# Designing a nanobody against a Burkholderia cupin protein

The target was a cupin domain-containing protein from Burkholderia.

Target sequence: MTENSIPTTKPSDIFDLKTGIFNLLPKSGVVKVVNELPHEKNPIHFHENEETLLILEGSLKLYWQDQESELFVEAHPGEKIFLPKGIPHYSEAGDSGCFYLITDRFVE

Starting nanobody, numbered sequentially along the chain: EVQLQASGGGLVQAGGSLRLSCAASRSIRSFNFIGWYRQAPGKQRELVASILGDGSTMYPDSVKGRFAISRDNAENTVYLQMNSLKPEDTAVYYCNTWQAGGNTFWGQGTQVTVSS

The two are predicted to dock like this:
């Protein structure tokens, strides 16, 4: 309930779809494959389960609110975004769009 | 720029209900996100209900099925209906609005105390 309640990024050595899917498969949950056009935005939302995103092409900015401002992380190919459950957020694909994987882990 | 006034808190017995209101100083029709947060002493502020610009609502598991958010655009007011209250719901409750692209606004809190 502490320091892990905000989105973070983490490097990986994973750049291809097949390896990414196997790496992201949870014990219980799904992996989604997503392609977004340049500057495509999601509406503000949150998830009931934590998610991990792995960027394979392009880039993605993921935004959430702090008490006084919008904060964000940005991820590039081979990087992961860890998204804790319950954080309202939106994202925007970069100038070249974004191709990425999302794993959604069920509570164990 | 936007002022929010939360009200409706108080003391209630476990199992009871309470309705909070958040009045906005301006039209709420254009807000992408309106949310209710709570903060118990020594804990981080946590989201307990949200309503998006398209009217969809979201709740964390801890309150799902017990809390309901709604809004009245004509009255510029957002409501939080809290049912089946538990002592662990005791906290200061805050309302908040957020527009993508940087604007976030918070109301003053209202105390909710649930006795066992």

All structures and binding changes described here were predicted by computation, not observed in experiments.

## Design 1: Phe33 to Trp and Ser50 to Gly

The variant with Phe33 to Trp and Ser50 to Gly showed essentially unchanged predicted binding. In CDR1, Trp33 rested against target Ile44 and Pro88, as Phe had, suggesting that this hydrophobic patch accepted either ring. In CDR2, Gly50 gave up only a marginal contact with target Phe46. The starting nanobody remained the parent sequence.

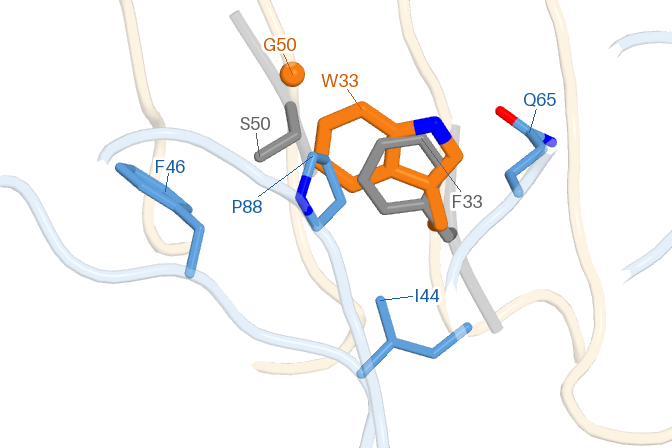
Phe33 to Trp and Ser50 to Gly near target Ile44, Phe46 and Pro88, with old side chains gray, new ones orange and target residues blue. Here and below, any dashes link polar atoms that lie close in one sampled model; a bond that most other predictions lack is treated as absent in the text.

## Design 2: Ser50 to Ile and Trp98 to Phe

Ser50 to Ile and Trp98 to Phe, when placed in the parent sequence, shifted predicted binding very unfavorably. Trp98, in CDR3, had lain against target Ile44, Tyr63, Trp64, Gln65, Glu70, Pro88, His89 and Tyr90, and hydrogen-bonded to Glu70. Phe is smaller and lacks the indole NH donor, while Ile50 added bulk near target Phe46. The complex could not be modelled reliably, and either substitution might have been responsible. Neither was kept.

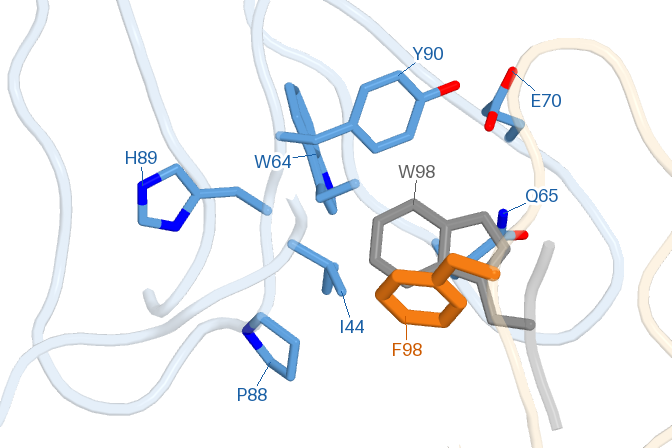
Trp98 to Phe among target Ile44, Trp64, Gln65, Glu70, Pro88, His89 and Tyr90.

## Design 3: Gly101 to Ser and Thr104 to His

Gly101 to Ser and Thr104 to His, both in CDR3, left predicted binding about as it was. Ser101 lost the backbone hydrogen bonds to target Glu70 and Tyr90 and only grazed target Lys41, while His104 preserved a hydrogen bond to target Gln65. In the framework, Arg45 gained a salt bridge to target Glu68, but Lys64 and Trp106 lost their links to target Glu48 and Gln67, respectively. Gains and losses apparently balanced, and the parent sequence stood.

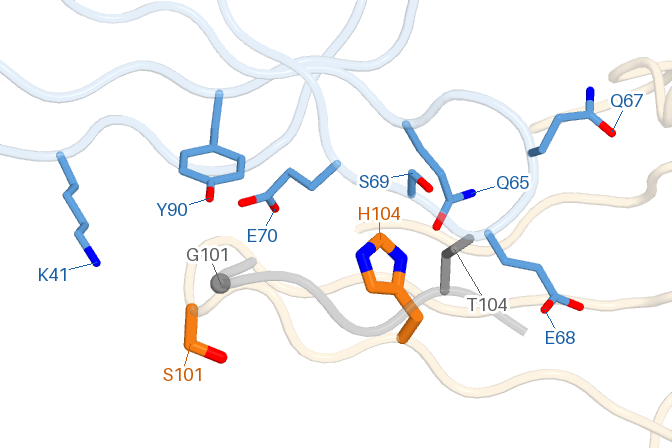
Gly101 to Ser and Thr104 to His beside target Lys41, Gln65, Glu68, Glu70 and Tyr90.

## Design 4: Leu52 to Ile and Gly102 to Ser

Given Leu52 to Ile and Gly102 to Ser, the variant was expected to roughly equal the parent sequence in binding. The CDR2 side chain at 52 stayed hydrophobic, exchanging contact with target His45 for Phe46. In CDR3, Ser102 merely brushed target Glu70, to which the Gly backbone had hydrogen-bonded. The pair was not adopted.

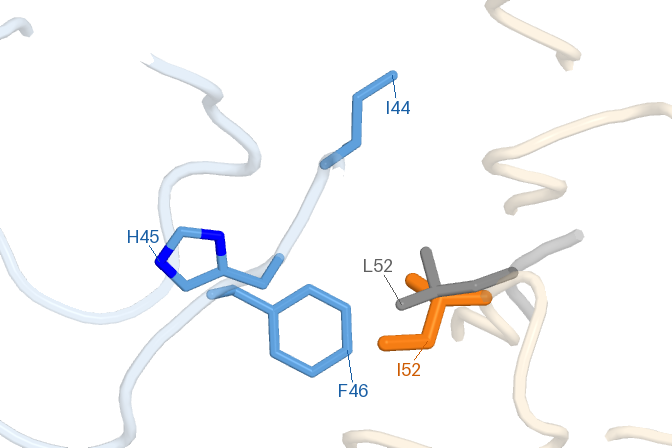
Leu52 to Ile beside target Ile44, His45 and Phe46.

## Design 5: Tyr59 to Leu

The Tyr59 to Leu variant showed about the same predicted binding as the parent sequence. Neither side chain at this CDR2 position touched the target consistently, which probably explained why the ring was dispensable. Tyr59 was retained.

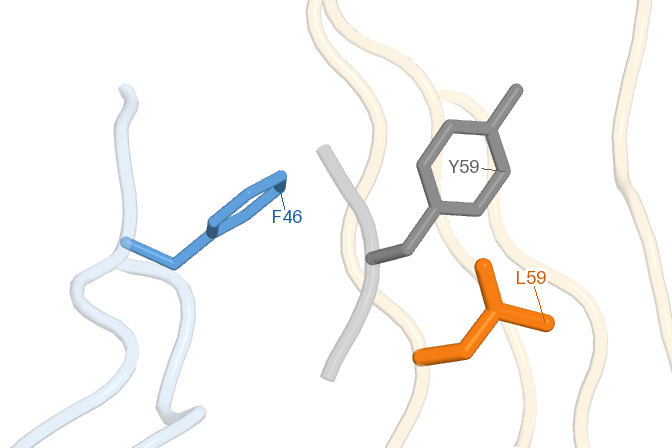
Tyr59 to Leu, shown with target Phe46.

## Design 6: Thr97 to Arg and Trp98 to Phe

Thr97 to Arg and Trp98 to Phe, introduced together, shifted predicted binding unfavorably. Thr97, in CDR3, had made no lasting target contact, and no dependable binding geometry emerged for the variant. Phe98 had now accompanied a loss with different partners, which implicated removal of the indole, although Arg97 might have contributed. Both were discarded.

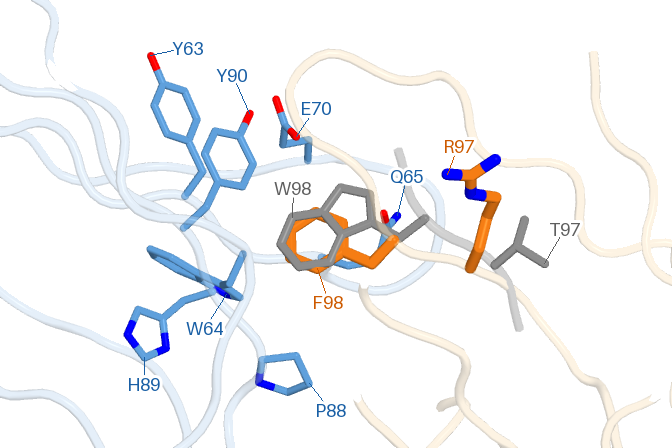
Thr97 to Arg and Trp98 to Phe near target Tyr63, Gln65, Glu70, Pro88 and Tyr90.

## Design 7: Phe33 to Tyr and Leu52 to Lys

The predicted effect of Phe33 to Tyr and Leu52 to Lys was to weaken binding greatly. Phe33 had covered target Ile44 and Pro88, and Leu52 had leaned on target His45. Adding a hydroxyl and a positive charge to these nonpolar contacts might have carried a desolvation cost, but the variant's placement was too uncertain to tell. The parent sequence was kept.

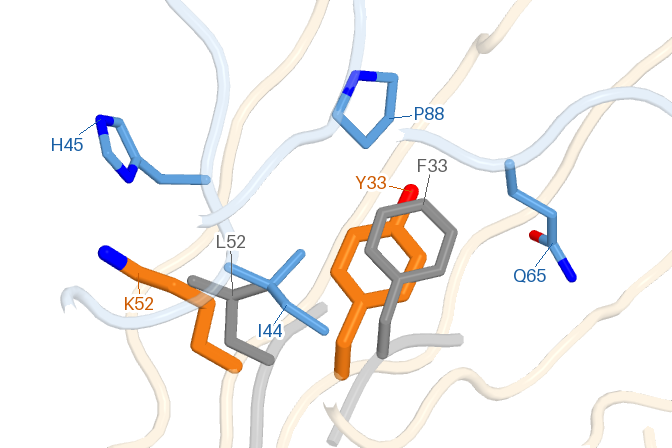
Phe33 to Tyr and Leu52 to Lys near target Ile44, His45 and Pro88.

## Design 8: Tyr59 to Phe

Given Tyr59 to Phe, the variant was expected to match the parent sequence in binding. Like Tyr and Leu, Phe formed no persistent target contact here, so the hydroxyl seemed to matter as little as the ring. The substitution was not carried forward.

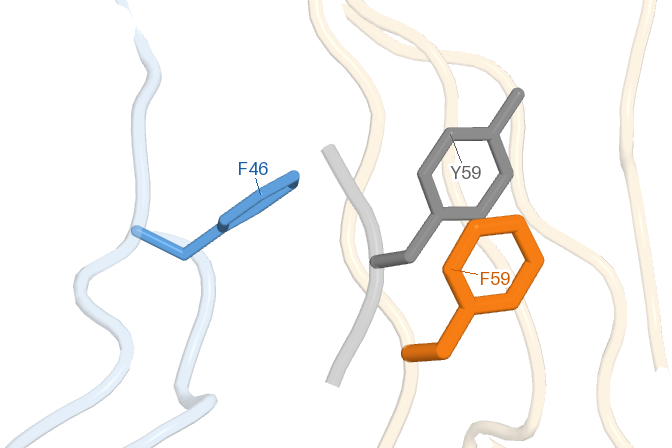
Tyr59 to Phe, shown with target Phe46.

## Design 9: Phe33 to Trp and Leu52 to Lys

The variant with Phe33 to Trp and Leu52 to Lys showed much poorer predicted binding. Its contacts could not be assigned with confidence. Because Trp33 had been tolerated in Design 1, albeit alongside Gly50, the likelier cause was Lys52, a charge replacing the hydrophobic contact with target His45. The pair was dropped.

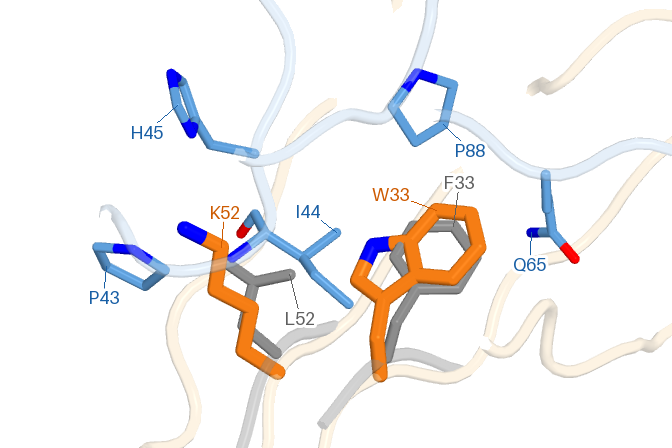
Phe33 to Trp and Leu52 to Lys, laid onto the parent sequence's pose, near target Ile44, His45 and Pro88.

## Design 10: Ala100 to Ile and Asn103 to Gln

Ala100 to Ile and Asn103 to Gln, when placed in CDR3 of the parent sequence, shifted predicted binding favorably. Ile100 met target Ile44 and Tyr90, as Ala had, and its larger hydrophobic side chain plausibly covered them better. Neither Asn103 nor Gln103 engaged the target steadily. Elsewhere, binder Asp61 formed a backbone hydrogen bond to target Glu48 as the salt bridge from binder Lys64 disappeared, and binder Thr104 bonded to the backbone of target Asp66. The substitutions were not tested separately, and together they defined the new parent sequence.

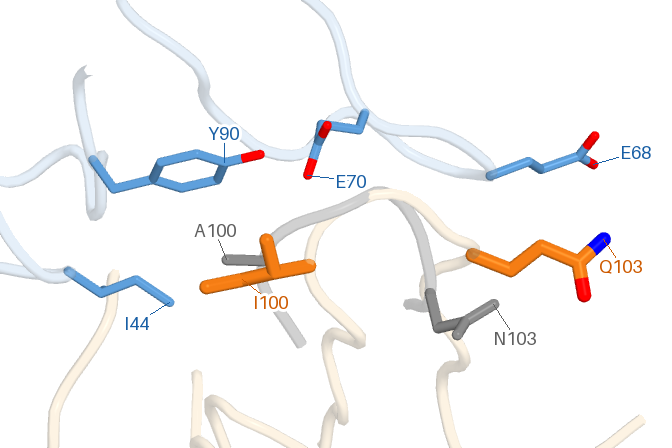
Ala100 to Ile and Asn103 to Gln near target Ile44, Glu68, Glu70 and Tyr90.

## Design 11: Asn96 to Thr and Trp98 to Gln

Asn96 to Thr and Trp98 to Gln were predicted to weaken binding severely. Asn96, in CDR3, had hydrogen-bonded to target Gln65, which the shorter Thr might not reach. Gln98 could still donate a hydrogen bond but lacked the broad aromatic face of Trp. These explanations remained inferences, since no trustworthy complex was obtained. Neither substitution was kept.

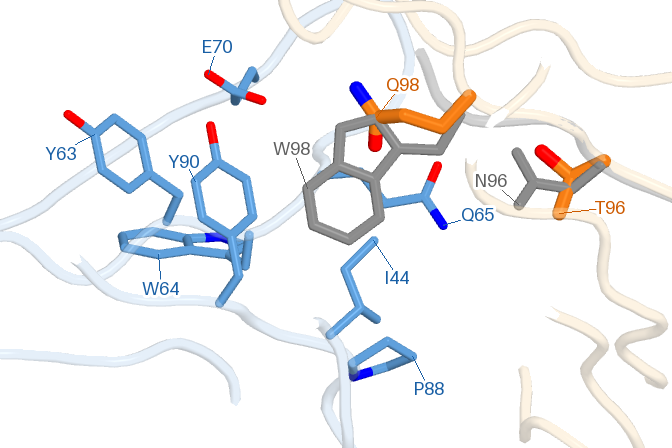
Asn96 to Thr and Trp98 to Gln, laid onto the parent sequence's pose, near target Ile44, Gln65, Glu70 and Tyr90.

## Design 12: Ser50 to Asp and Gly102 to Val

Given Ser50 to Asp and Gly102 to Val, the variant was expected to fall far short of the parent sequence in binding. The original residues had only skimmed target Phe46 and Glu70, respectively, and the variant's position was unresolved. A carboxylate near the aromatic ring could have been costly, as could a branched residue where Gly had allowed backbone freedom. The parent sequence stood.

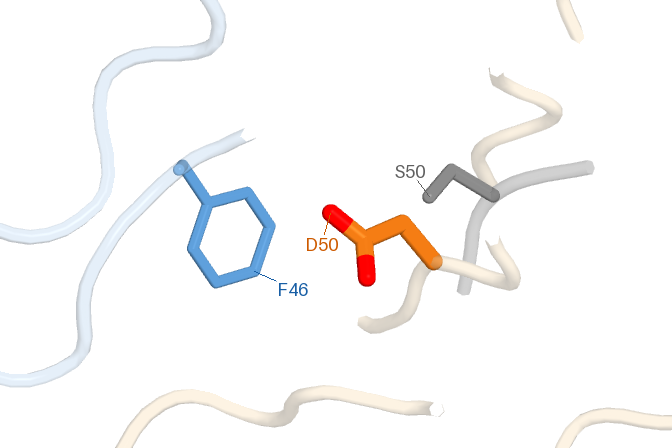
Ser50 to Asp beside target Phe46.

## Design 13: Met58 to Gln

The Met58 to Gln variant showed better predicted binding. In CDR2, Met58 had lain against target His45 and Phe46. Gln kept the Phe46 contact and hydrogen-bonded to that residue's backbone, while binder Thr104 gained contact with target Ser69. Gln has a similar reach to Met but ends in an amide, which probably suited a loop offering both a ring and an accessible backbone. This single substitution entered the parent sequence.

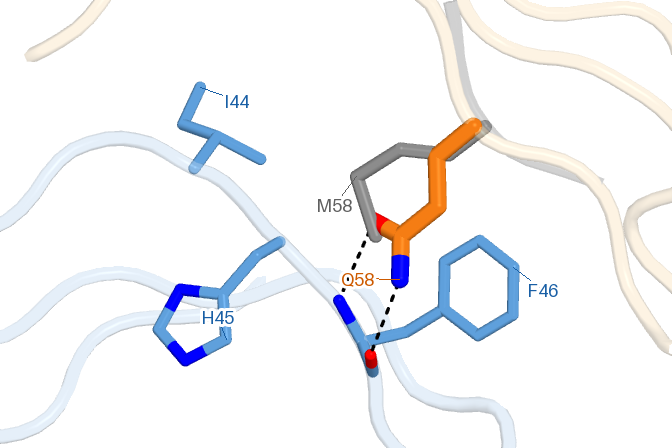
Met58 to Gln beside target Ile44, His45 and Phe46.

## Design 14: Phe33 to Leu and Gly101 to Glu

Phe33 to Leu and Gly101 to Glu, when placed in the parent sequence, moved predicted binding sharply downward. Leu removed the ring that had faced target Ile44 and Pro88. Glu introduced a negative charge where the Gly101 backbone had bonded to target Glu70, inviting repulsion. Without a reliable model of the complex, neither explanation could be preferred. Both substitutions were set aside.

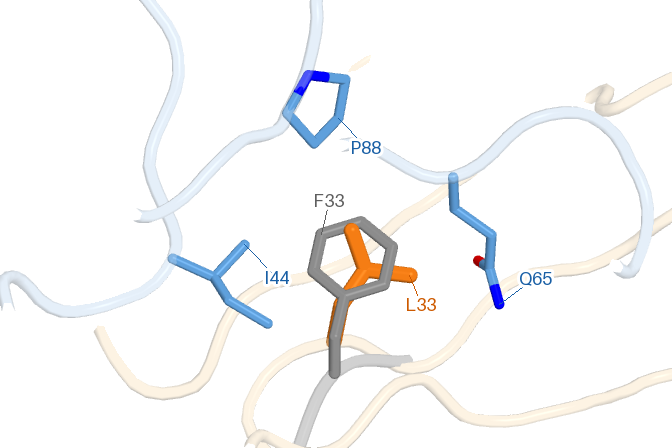
Phe33 to Leu near target Ile44, Gln65 and Pro88.

## Design 15: Asn32 to Asp and Thr104 to Gly

The predicted effect of Asn32 to Asp and Thr104 to Gly was to strengthen binding. In CDR1, Asp32 touched target Ile44 as lightly as Asn had. Thr104 had contacted target Gln65 and Ser69 and bonded to the backbone of Asp66 and Gln67. Gly replaced these interactions with a backbone-to-backbone hydrogen bond to target Glu68, and binder Tyr37 lost its bond to target Gln65. Removing the side chain might have let the main chains pair more comfortably, although Asp32 could also have contributed. Both joined the parent sequence.

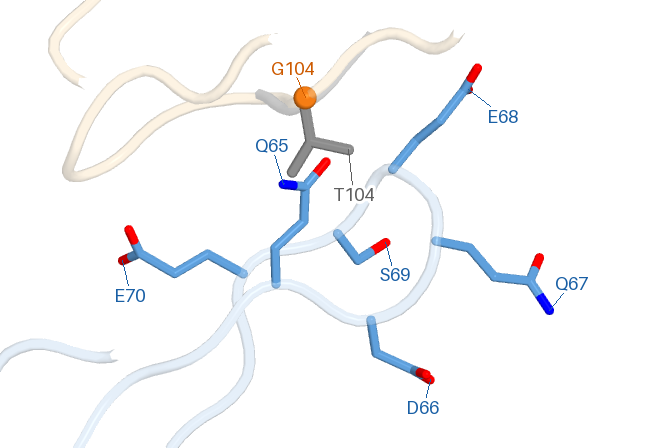
Thr104 to Gly beside target Gln65, Asp66, Gln67, Glu68 and Ser69.

## Design 16: Arg29 to Thr and Gln103 to Arg

Given Arg29 to Thr and Gln103 to Arg, the variant was expected to bind about as well as the parent sequence. Position 29, in CDR1, had no regular target contact with either residue. Arg103 turned a slight contact with target Glu68 into a salt bridge, whose attraction was perhaps offset by the cost of shedding water. The pair was not retained.

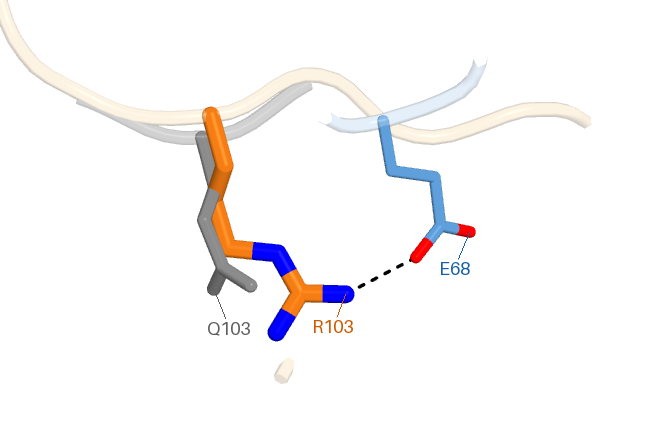
Gln103 to Arg beside target Glu68.

## Design 17: Leu52 to Gln and Gly101 to Arg

The variant with Leu52 to Gln and Gly101 to Arg showed poorer predicted binding. Gln52 hydrogen-bonded to the backbone of target Ile44, which Leu had only grazed. Arg101 kept the backbone bond to target Glu70, added another to Tyr90 and formed a salt bridge with Glu92. These added contacts did not explain the loss, and the parent sequence was kept.

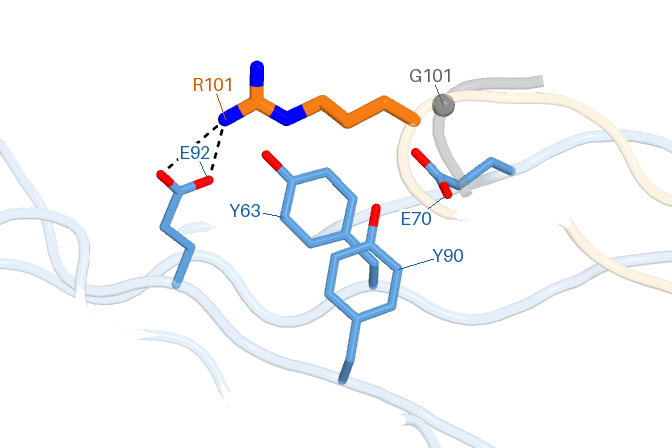
Gly101 to Arg near target Tyr63, Glu70, Tyr90 and Glu92.

## Design 18: Gly102 to Ala and Gly104 to Tyr

Gly102 to Ala and Gly104 to Tyr, when placed in the parent sequence, shifted predicted binding very unfavorably. Ala102 lost a faint contact with target Glu70. Tyr104 forfeited the backbone pairing with target Glu68 and made only glancing contacts with Gln65, Gln67 and Glu68, although binder Thr97 gained a backbone bond to target Gln65. Ser102 and His104 had each been tolerated in earlier pairs, so the lost pairing seemed a better explanation than size alone. Both glycines stayed.

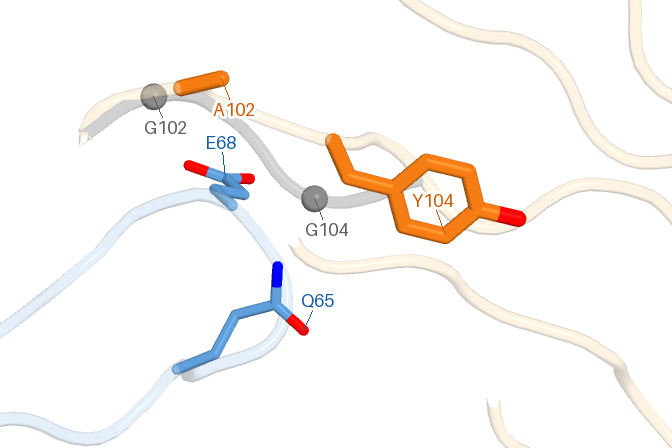
Gly102 to Ala and Gly104 to Tyr near target Gln65 and Glu68.

## Design 19: Gln99 to Lys and Gln103 to Arg

Gln99 to Lys and Gln103 to Arg were predicted to leave binding about as it was. In CDR3, Lys99 remained at the fringe of target Glu70, like Gln before it. Arg103 again formed a salt bridge with target Glu68 without a net benefit. The parent sequence was unchanged.

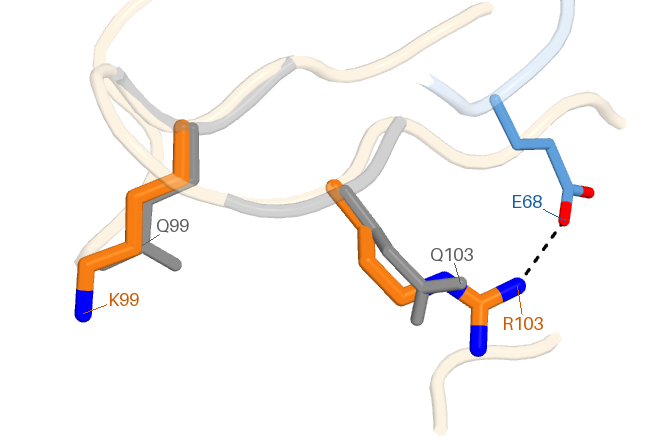
Gln99 to Lys and Gln103 to Arg, shown with target Glu68.

## The final nanobody and the preferences of the target

Design 15 was the best overall, with far better predicted binding than the starting nanobody. It carried Asn32 to Asp, Met58 to Gln, Ala100 to Ile, Asn103 to Gln and Thr104 to Gly, and its interface was modelled with confidence.

Final sequence: EVQLQASGGGLVQAGGSLRLSCAASRSIRSFDFIGWYRQAPGKQRELVASILGDGSTQYPDSVKGRFAISRDNAENTVYLQMNSLKPEDTAVYYCNTWQIGGQGFWGQGTQVTVSS

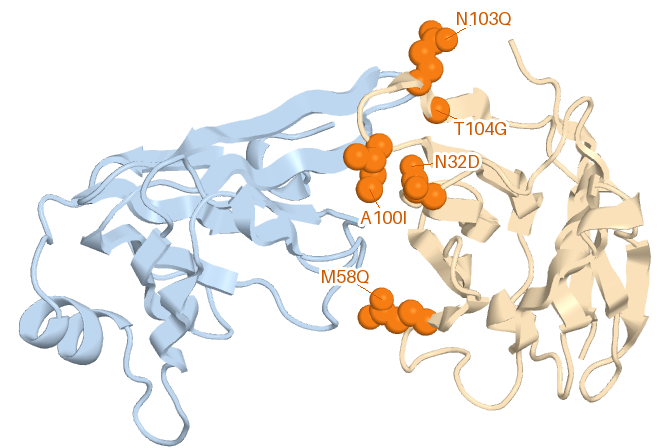
The final complex, with the target pale blue, the binder pale orange and side chains that differ from the start as orange spheres.

The predictions favored a hydrophobic center built on binder Trp98, which spanned target strand and loop residues and bonded to Glu70. Around it, they favored Phe or possibly Trp at binder position 33, against target Ile44 and Pro88, and Ile at 100, against target Ile44 and Tyr90. Framework Leu47 and Pro60 added nonpolar contact with target Phe46.

The favored polar contacts were uncharged and often involved backbone. Binder Gln58 bonded to target Phe46, Asn96 to Gln65, Gly101 to Glu70, Gly104 to Glu68 and Trp106 to Gln67. Among the gains, only that of Gln58 was isolated. Binder position 59 tolerated both replacements tried, and new salt bridges to the target's glutamates brought no net predicted improvement.

On the evidence of paired substitutions, the predictions favored keeping binder position 50 as Ser or Gly, 52 as Leu or Ile, and 101 and 102 as Gly or Ser. They argued against Tyr at 104, Lys at 52 and, most consistently, replacing Trp98.